Student: A loop phenylalanine stands out at this site on a nitroreductase from Piscirickettsiaceae. What should a minibinder put around it?

The target is MLISCIKNRRSIFQFQPKSVPKIALEQCLDAAIWAPNHGLTEPWRFYVIGSEMQWKLANIYAQKRAEKRASPGTENFQSVYDHAVKKFMAIPQVVFVGQLLNTNLVIAKEDYAACACAIQNFQLVAWELELGVQWSTGPILTASETANLLGIDFTQVELIAALYVGYPKAIPGSTRKEFQSVTQYYD

The starting binder is MSELDREFLALLERMSAKGPDASSEELAEADRLARAIGAGMDPEDRQEFGLLVEMAVDSILDLTDDEDERTARRAIDAVRIQLERVAAKRAAQ

Predicted structure:
């Protein structure tokens, strides 16, 4: 039921090593493109990352994390780097989400909202298929190395999300304030 | 929630403030408290608790940036919610 799916869906941070079926992934992508988008701009772009590309991206991810925690060439740098590669390669399926950029700032803001709706549609269909998603952000999305690997022109497309997809190993609980505390009525 | 539950959550909060610099003594104490708390749970609750504690500790030790801080916060909250759920379940029995 839609309401229970919306309320029960969780961000997932621990995945089983089981692969994501291509058919399931395609159902999520198909749902994503039915998001509302003002002006019918269809600003979303999806980059489905295969294992060879994931390995290359893992090295970018690991470099950025190790640089924040240690000096290059040290044992600690290498330890952080190796751990980060292993962590990234354990993600069953990576999908980057891009937004077509628009010089009109009103349209650009509306297009970001459309992409967020597309991601939520993706996540809800994933949940219906027993898949969890983590919506992640970070330096990998803005790194020039990422753009070069994926053939993305950052003057035309901004990467706004990394979606990590897989079967949940654990499903963390969550709470919300009551909607009344964030709702104001006017007669 | 028991006093032991609150002690454990407080330890996770202190470890989170240190991130990767959390001490081996703190890690050993977290493991000891988690085992003691889990020993009182039904097998299914214990398994879920163990996975959520693993997520919290891993997230704390892997703290690098602001996104990681939010992830560690959510992981600690998930442990708390599980402890509250188990406590409520026991009160209803």
């Amino acid at each position: 039921m839609l309401i229970s799916c919306i309320k029960n869906r969780r961000s997932i941070f621990q995945f089983q090593p089981k692969s994501v079926p291509k058919i399931a992934l395609e159902q999520c992508l198909d749902a994503a493109i039915w998001a509302p988008n003002h002006g019918l701009t269809e600003p979303w772009r999806f980059y489905v990352i295969g294992s060879e590309m994931q390995w290359k991206l893992a090295n970018i991810y690991a470099q950025k994390r190790a640089e924040k925690r240690a000096s290059p060439g040290t044992e600690n740098f290498q330890s952080v780097y190796d751990h980060a590669v292993k962590k990234f390669m354990a993600i069953p399926q990576v999908v980057f989400v891009g937004q077509l950029l628009n010089t009109n700032l009103v349209i650009a803001k509306e297009d970001y909202a459309a992409c967020a709706c597309a991601i939520q549609n993706f996540q809800l269909v994933a949940w219906e298929l027993e898949l969890g998603v983590q919506w992640s952000t970070g330096p990998i999305l803005t790194a020039s190395e990422t753009a070069n690997l994926l053939g993305i022109d950052f003057t035309q497309v901004e990467l706004i999300a990394a979606l990590y997809v897989g079967y949940p190993k654990a499903i963390p609980g969550s709470t919300r304030k009551e909607f009344q505390s964030v709702t104001q009525y006017y007669d | 929630m028991s006093e032991l539950d609150r002690e454990f959550l407080a330890l996770l909060e202190r470890m989170s403030a240190k991130g990767p610099d959390a001490s081996s003594e703190e890690l050993a104490e977290a493991d000891r408290l988690a085992r003691a708390i889990g020993a009182g749970m039904d097998p299914e609750d214990r398994q879920e608790f163990g996975l959520l504690v693993e997520m919290a500790v891993d997230s704390i030790l892997d703290l690098t940036d602001d996104e990681d801080e939010r992830t560690a916060r959510r992981a600690i909250d998930a442990v708390r919610i599980q402890l509250e759920r188990v406590a409520a379940k026991r009160a209803a029995q």

Tutor: That is the target's Phe13, which shares the site with the basic Arg65, Lys68, Arg69 and Lys87. All structures and outcomes here are computed, not measured. Substitutions are always in the binder, and the residues they touch are the target's.

Student: Met55 rests against Phe13 and Gln14. Would you keep Met55→Phe or drop it?

Tutor: Keep it as the baseline; predicted binding improves. Phe55 has the same partners, and the binder's Glu67 gains a hydrogen bond to Thr137. An aromatic ring probably fits Phe13 better than flexible methionine does.

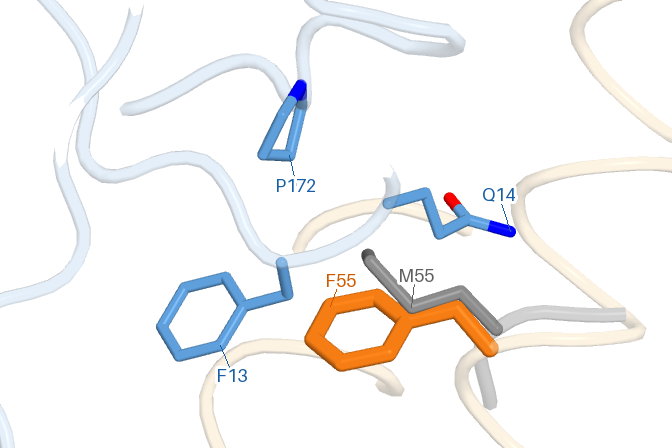
Met55→Phe, old side chain gray and new orange, with the target's Phe13, Gln14 and Pro172 in blue. Only one of the repeated predictions is pictured each time, with dashes for its possible hydrogen bonds; a bond that most other predictions lack is treated as absent in the text.

Student: Glu48 contacts Ala170 and the Ile171 backbone, Asp68 pairs with Arg65, and Ile81 lies along Gly173 through Thr175. Does Glu48→Met/Asp68→Gln/Ile81→Asp help or hurt?

Tutor: It hurts badly in the prediction, and no reliable pose emerges. Removing a salt bridge and charging a packing position could both contribute.

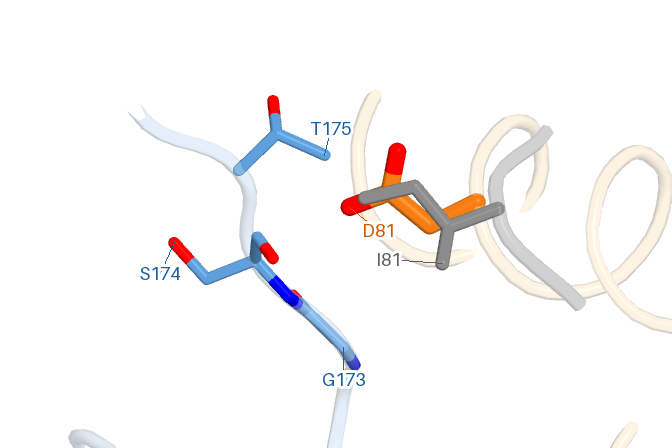
Ile81→Asp beside the target's Gly173, Ser174 and Thr175.

Student: Along that same stretch, does Ile81→Tyr enhance affinity over the baseline?

Tutor: No, predicted affinity is comparable, so Ile81 stays. Tyrosine covers the same residues, apparently gaining nothing from its size.

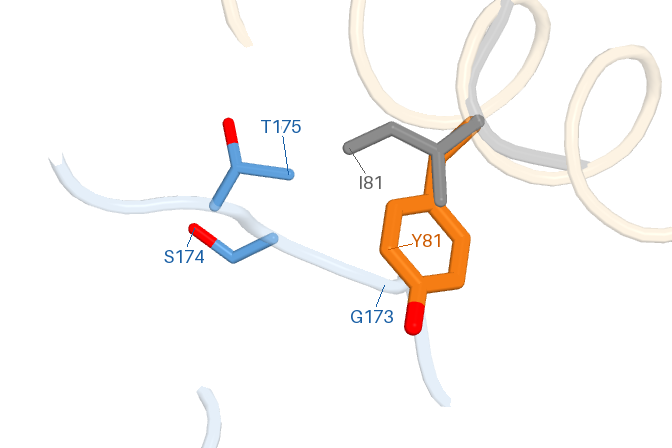
Ile81→Tyr beside the target's Gly173, Ser174 and Thr175.

Student: Glu48 meets Ala170 and Ile171, Phe55 meets Phe13 and Gln14, and Thr64 meets Arg65, Lys68 and Arg69. What would you anticipate from Glu48→Trp/Phe55→Leu/Thr64→Trp?

Tutor: A steep decline in predicted binding. The binder cannot be placed with confidence, so blaming the lost phenyl ring or the bulky tryptophans is guesswork.

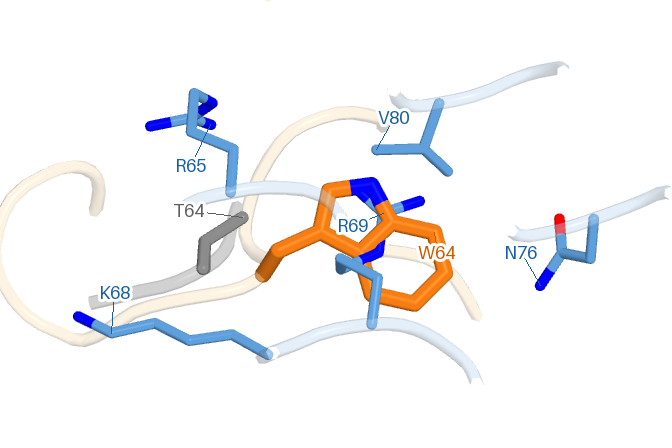
Thr64→Trp, laid onto the earlier pose, near the target's Arg65, Lys68 and Arg69.

Student: Ser24 has no lasting partner, Glu48 contacts Ala170 and Ile171, and Arg74 leans on Phe13. Keep or drop Ser24→Pro/Glu48→Lys/Arg74→Tyr?

Tutor: Keep it; modelled binding improves, and all three join Phe55 in the baseline. Tyr74 nestles against Ser11, Phe13 and Pro172 and hydrogen-bonds to the Ser11 backbone. Lys48 retains only the Ile171 backbone bond, Pro24 stays clear, and the binder's Glu67 loses its added Thr137 bond. Tyrosine's ring and hydroxyl plausibly explain the gain, but no mutant isolates it.

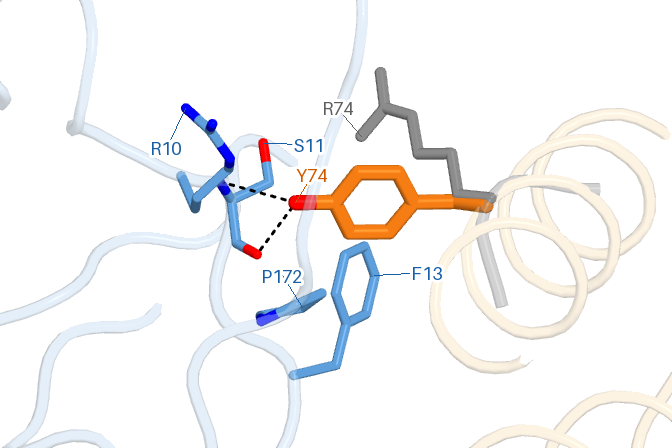
Arg74→Tyr among the target's Arg10, Ser11, Phe13 and Pro172.

Student: Leu51 touches Gln14, Lys169 and Ala170, Glu54 grazes Gln14, and Asp62 forms salt bridges with Arg65, Arg69 and Lys87. Does Leu51→Tyr/Glu54→Tyr/Asp62→Thr help or hurt?

Tutor: It is predicted to hurt greatly. Tyr51 preserves its contacts and Tyr54 remains peripheral, but Thr62 holds only a backbone bond to Arg65, and the binder's Thr64 loses its hydrogen bonds. The missing charge is the likeliest cause, although the binder's Asp58 picks up Lys87.

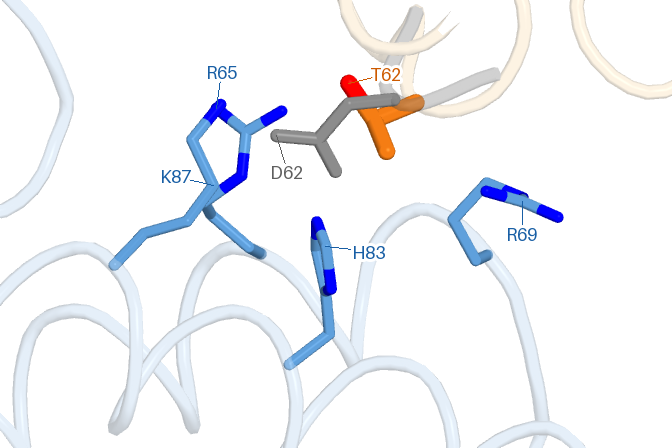
Asp62→Thr with the target's Arg65, Arg69, His83 and Lys87.

Student: Glu67 hydrogen-bonds to Ser136 and the backbone of Thr137 and Gly138, Asp68 pairs with Arg65, and Tyr74 bonds to Ser11. Does Glu67→Asp/Asp68→Glu/Tyr74→Phe enhance affinity?

Tutor: No, computed affinity is greatly diminished. Glu68 keeps the salt bridge, but Asp67 only skims Thr137, and Phe74 releases Ser11 while retaining Phe13 and Pro172. Even conservative changes seem costly when hydrogen bonds depend on reach or a hydroxyl.

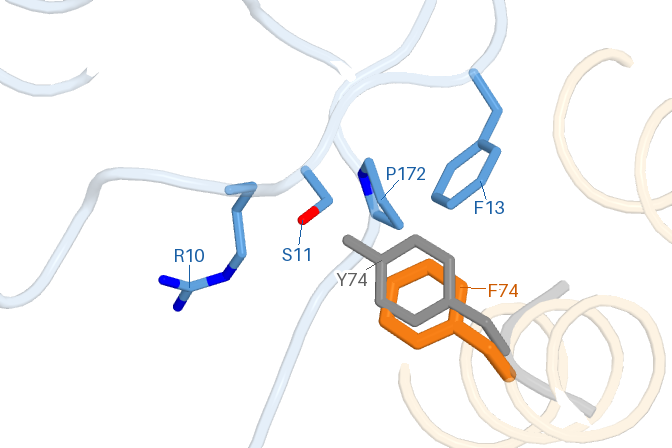
Tyr74→Phe among the target's Arg10, Ser11, Phe13 and Pro172.

Student: Leu63 just brushes Arg69. If you tried Leu63→Tyr, what would you expect?

Tutor: A decline in predicted binding. Tyr63 is equally marginal, but the binder's Asp62 and Thr64 lose their polar links to Arg69. The larger ring may unsettle its own loop.

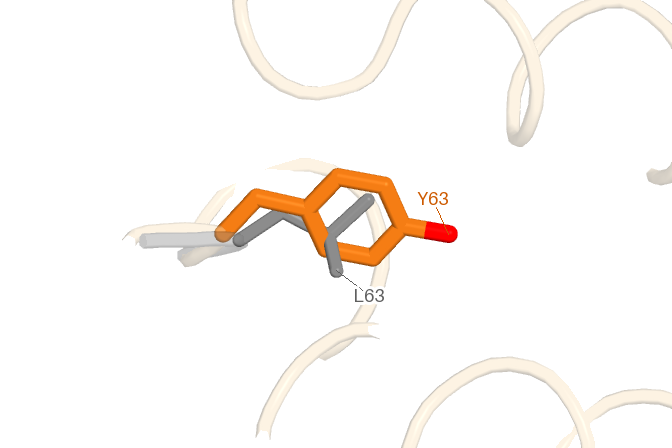
Leu63→Tyr, with no target residue near enough to draw.

Student: Glu7 and Leu27 lack steady partners, while Thr64 hydrogen-bonds to Arg65 and Arg69. Would you keep Glu7→Arg/Leu27→Arg/Thr64→Ile?

Tutor: Either way; predicted binding hardly shifts, so the baseline stands. Neither new arginine engages, and Ile64 lies against Arg65 and Lys68. The target's Arg69 trades the binder's Asp62 for Asp21, perhaps compensating.

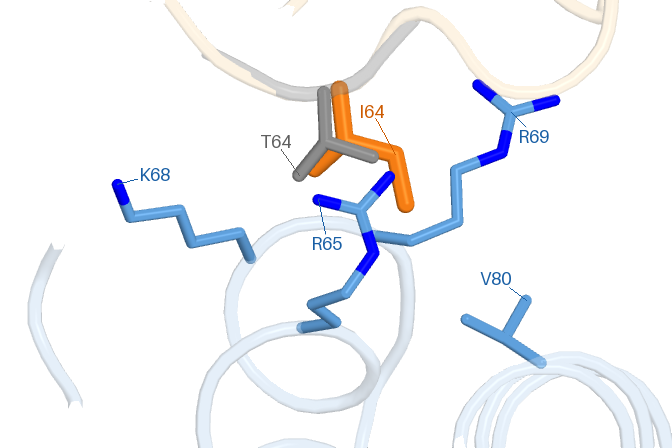
Thr64→Ile near the target's Arg65, Lys68, Arg69 and Val80.

Student: Leu51 lies against Lys169 and Ala170, Phe55 against Phe13 and Gln14, and Asp62 bridges the basic cluster. Does Leu51→Phe/Phe55→Gln/Asp62→Glu help or hurt?

Tutor: It hurts modelled binding severely, leaving no trustworthy pose to inspect. Polar glutamine may suit Phe13 poorly, and the longer acid may misplace its charge.

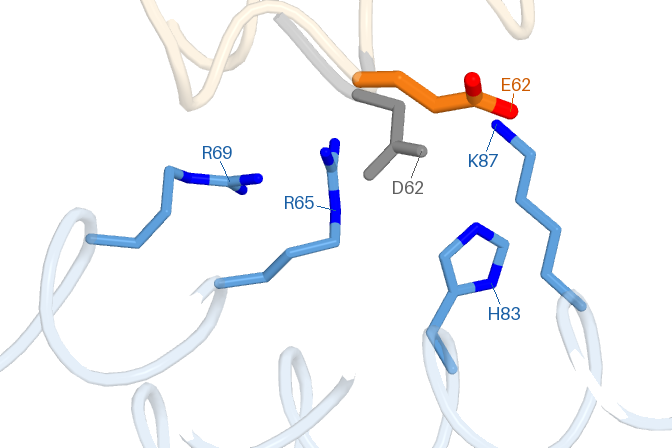
Asp62→Glu, laid onto the earlier pose, with the target's Arg65, Arg69 and Lys87.

Student: Given Thr64's bonds to Arg65 and Arg69, does Thr64→Ile alone enhance affinity?

Tutor: No, it is predicted to be comparable, and Thr64 stays. Isoleucine again meets Arg65 and Lys68, Arg69 again switches to the binder's Asp21, and the binder's Asp65 gains a bridge to Arg65. Threonine's hydrogen bonds appear replaceable.

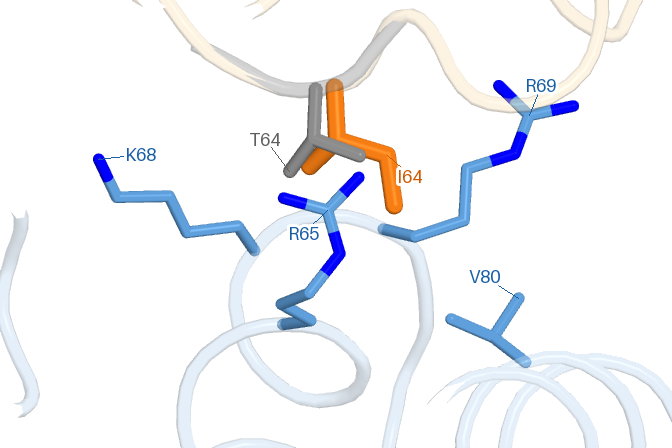
Thr64→Ile beside the target's Arg65, Lys68 and Arg69.

Student: Asp62 bridges the basic cluster, Asp65 pairs with Lys68, and Glu67 holds Ser136 through Gly138. What would you anticipate from Asp62→Pro/Asp65→Glu/Glu67→Leu?

Tutor: A large computed decline. The binder shifts: Pro62 keeps only the backbone bond to Arg65, Glu65 grazes the target's Tyr61, and Leu67 lands on Phe13. Losing salt bridges and hydrogen bonds together probably explains it, and proline may also strain the helix.

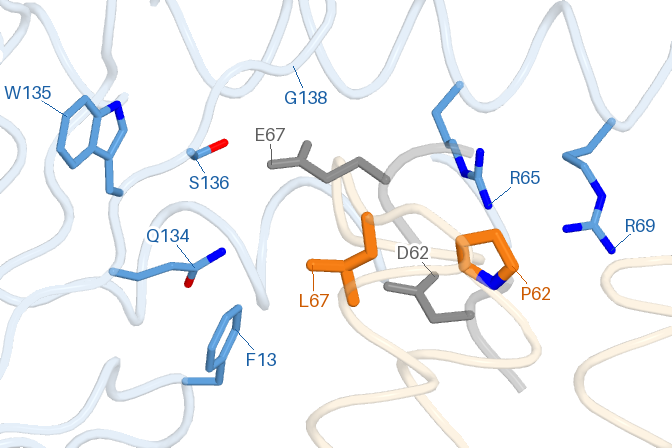
Asp62→Pro/Glu67→Leu with target residues including Phe13, Arg65, Arg69 and Ser136.

Student: Leu61 skims Arg69, Glu67 holds Ser136 through Gly138, and Asp68 pairs with Arg65. Keep or drop Leu61→Ala/Glu67→Asp/Asp68→Asn?

Tutor: Drop it; predicted binding suffers heavily. Ala61's backbone bonds to Arg69, but Asp67 and Asn68 both disengage, and the binder's Asp62 and Thr64 lose contacts too. Shortening one acid and neutralizing another likely loosens this region.

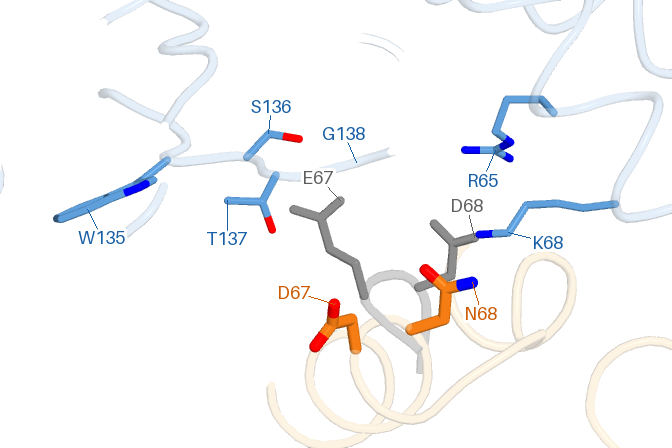
Glu67→Asp/Asp68→Asn with the target's Arg65, Lys68 and Trp135 through Gly138.

Student: With Leu61 scarcely reaching Arg69, does Leu61→Val help or hurt?

Tutor: Neither, by prediction, so the baseline is unchanged. Valine's contact is just as faint, suggesting that this side chain contributes little.

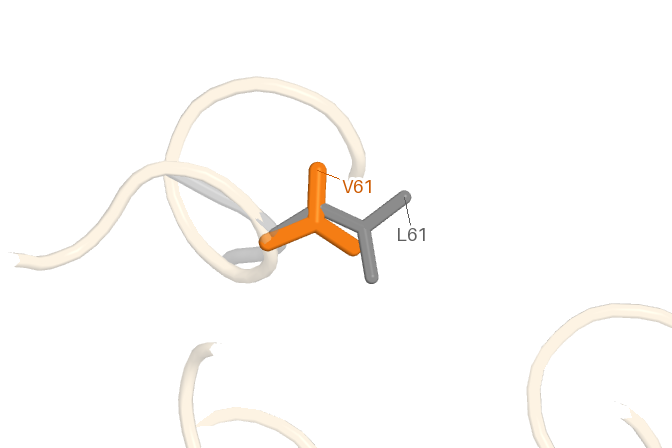
Leu61→Val, with no target residue close enough to show.

Student: Pro20 rests on Arg69, Thr64 bonds to Arg65 and Arg69, and Glu67 to Ser136 through Gly138. Does Pro20→Tyr/Thr64→Trp/Glu67→Ser enhance affinity?

Tutor: No, expected affinity is diminished. In a shifted pose, Tyr20 still meets Arg69, while Trp64 reaches Phe13, Lys87 and Ile91 and hydrogen-bonds to Gln134. Ser67 finds no steady partner, and the salt bridges rearrange. The new packing apparently cannot repay what is lost.

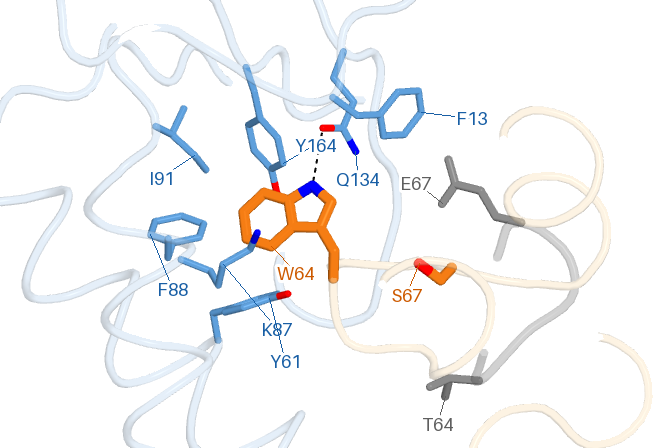
Thr64→Trp/Glu67→Ser, the old binder laid onto the new pose, near the target's Phe13, Lys87, Ile91 and Gln134.

Student: Leu51 touches Gln14, Lys169 and Ala170, Leu52 touches Pro172, and Ile81 covers Gly173 and Ser174. What would you expect from Leu51→Trp/Leu52→Val/Ile81→His?

Tutor: A decline in modelled binding. His81 keeps its partners, but Trp51 gives up Lys169, which pairs with the binder's Glu54. Val52 loses Pro172, and the binder's Lys48 releases Ile171. A poorer fit along this target loop seems responsible.

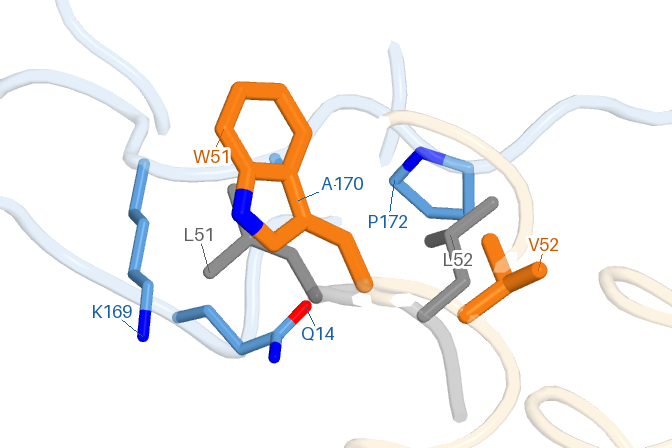
Leu51→Trp/Leu52→Val beside the target's Gln14, Lys169, Ala170 and Pro172.

Student: Leu51 and Ile81 line that same loop, and Glu67 holds Ser136 through Gly138. Would you keep Leu51→Ser/Glu67→Arg/Ile81→Met?

Tutor: Drop it; predicted binding suffers greatly. Met81 preserves its contacts, but Ser51 keeps only its backbone bond to Gln14. Arg67 bonds to Thr137 yet brings positive charge near the target's Lys68, and the binder's Thr64 loses its hydrogen bonds. Repulsion and lost packing may both matter.

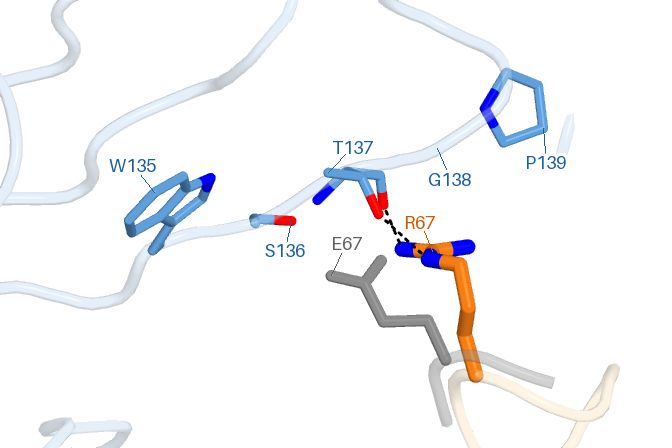
Glu67→Arg beside the target's Trp135 through Pro139.

Student: Which design ranks highest overall?

Tutor: The mutant carrying Ser24→Pro/Glu48→Lys/Met55→Phe/Arg74→Tyr. It is predicted to bind far better than the start, with a confidently modelled interface.

Its sequence is MSELDREFLALLERMSAKGPDASPEELAEADRLARAIGAGMDPEDRQKFGLLVEFAVDSILDLTDDEDERTARYAIDAVRIQLERVAAKRAAQ

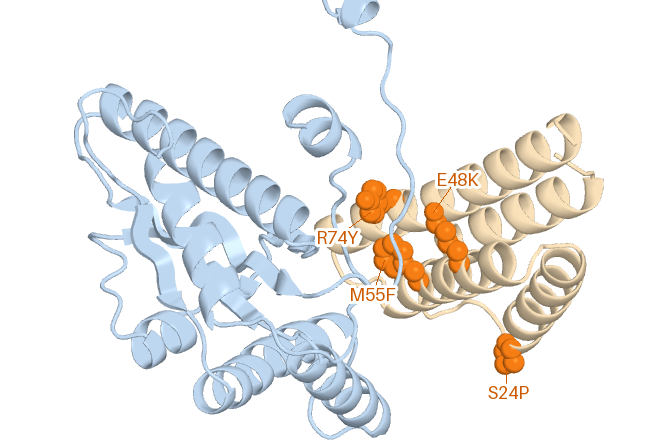
The final complex, target pale blue and binder pale orange, with side chains that differ from the start as orange spheres.

Student: So what does this target want from a binder?

Tutor: The predictions favor aromatic rings around its Phe13: phenylalanine at binder position 55 and, less certainly, tyrosine at 74, which also reaches the Ser11 backbone. They favor aspartates at 62, 65 and 68 facing the basic cluster, and glutamate at 67, long enough to reach Ser136 through Gly138. Leucines at 51 and 52 suit the loop from Lys169 to Pro172. The case for those acids and leucines rests on combined substitutions, so their individual shares are uncertain.

There is latitude for valine at 61, isoleucine at 64 and tyrosine at 81. The predictions argue against tyrosine at 63 and, more tentatively, against removing the charge at 62, shortening the acid at 67 or reversing its charge, and placing tryptophan at 64. Above all, they favor keeping a ring against Phe13 while leaving the binder's acidic contacts intact.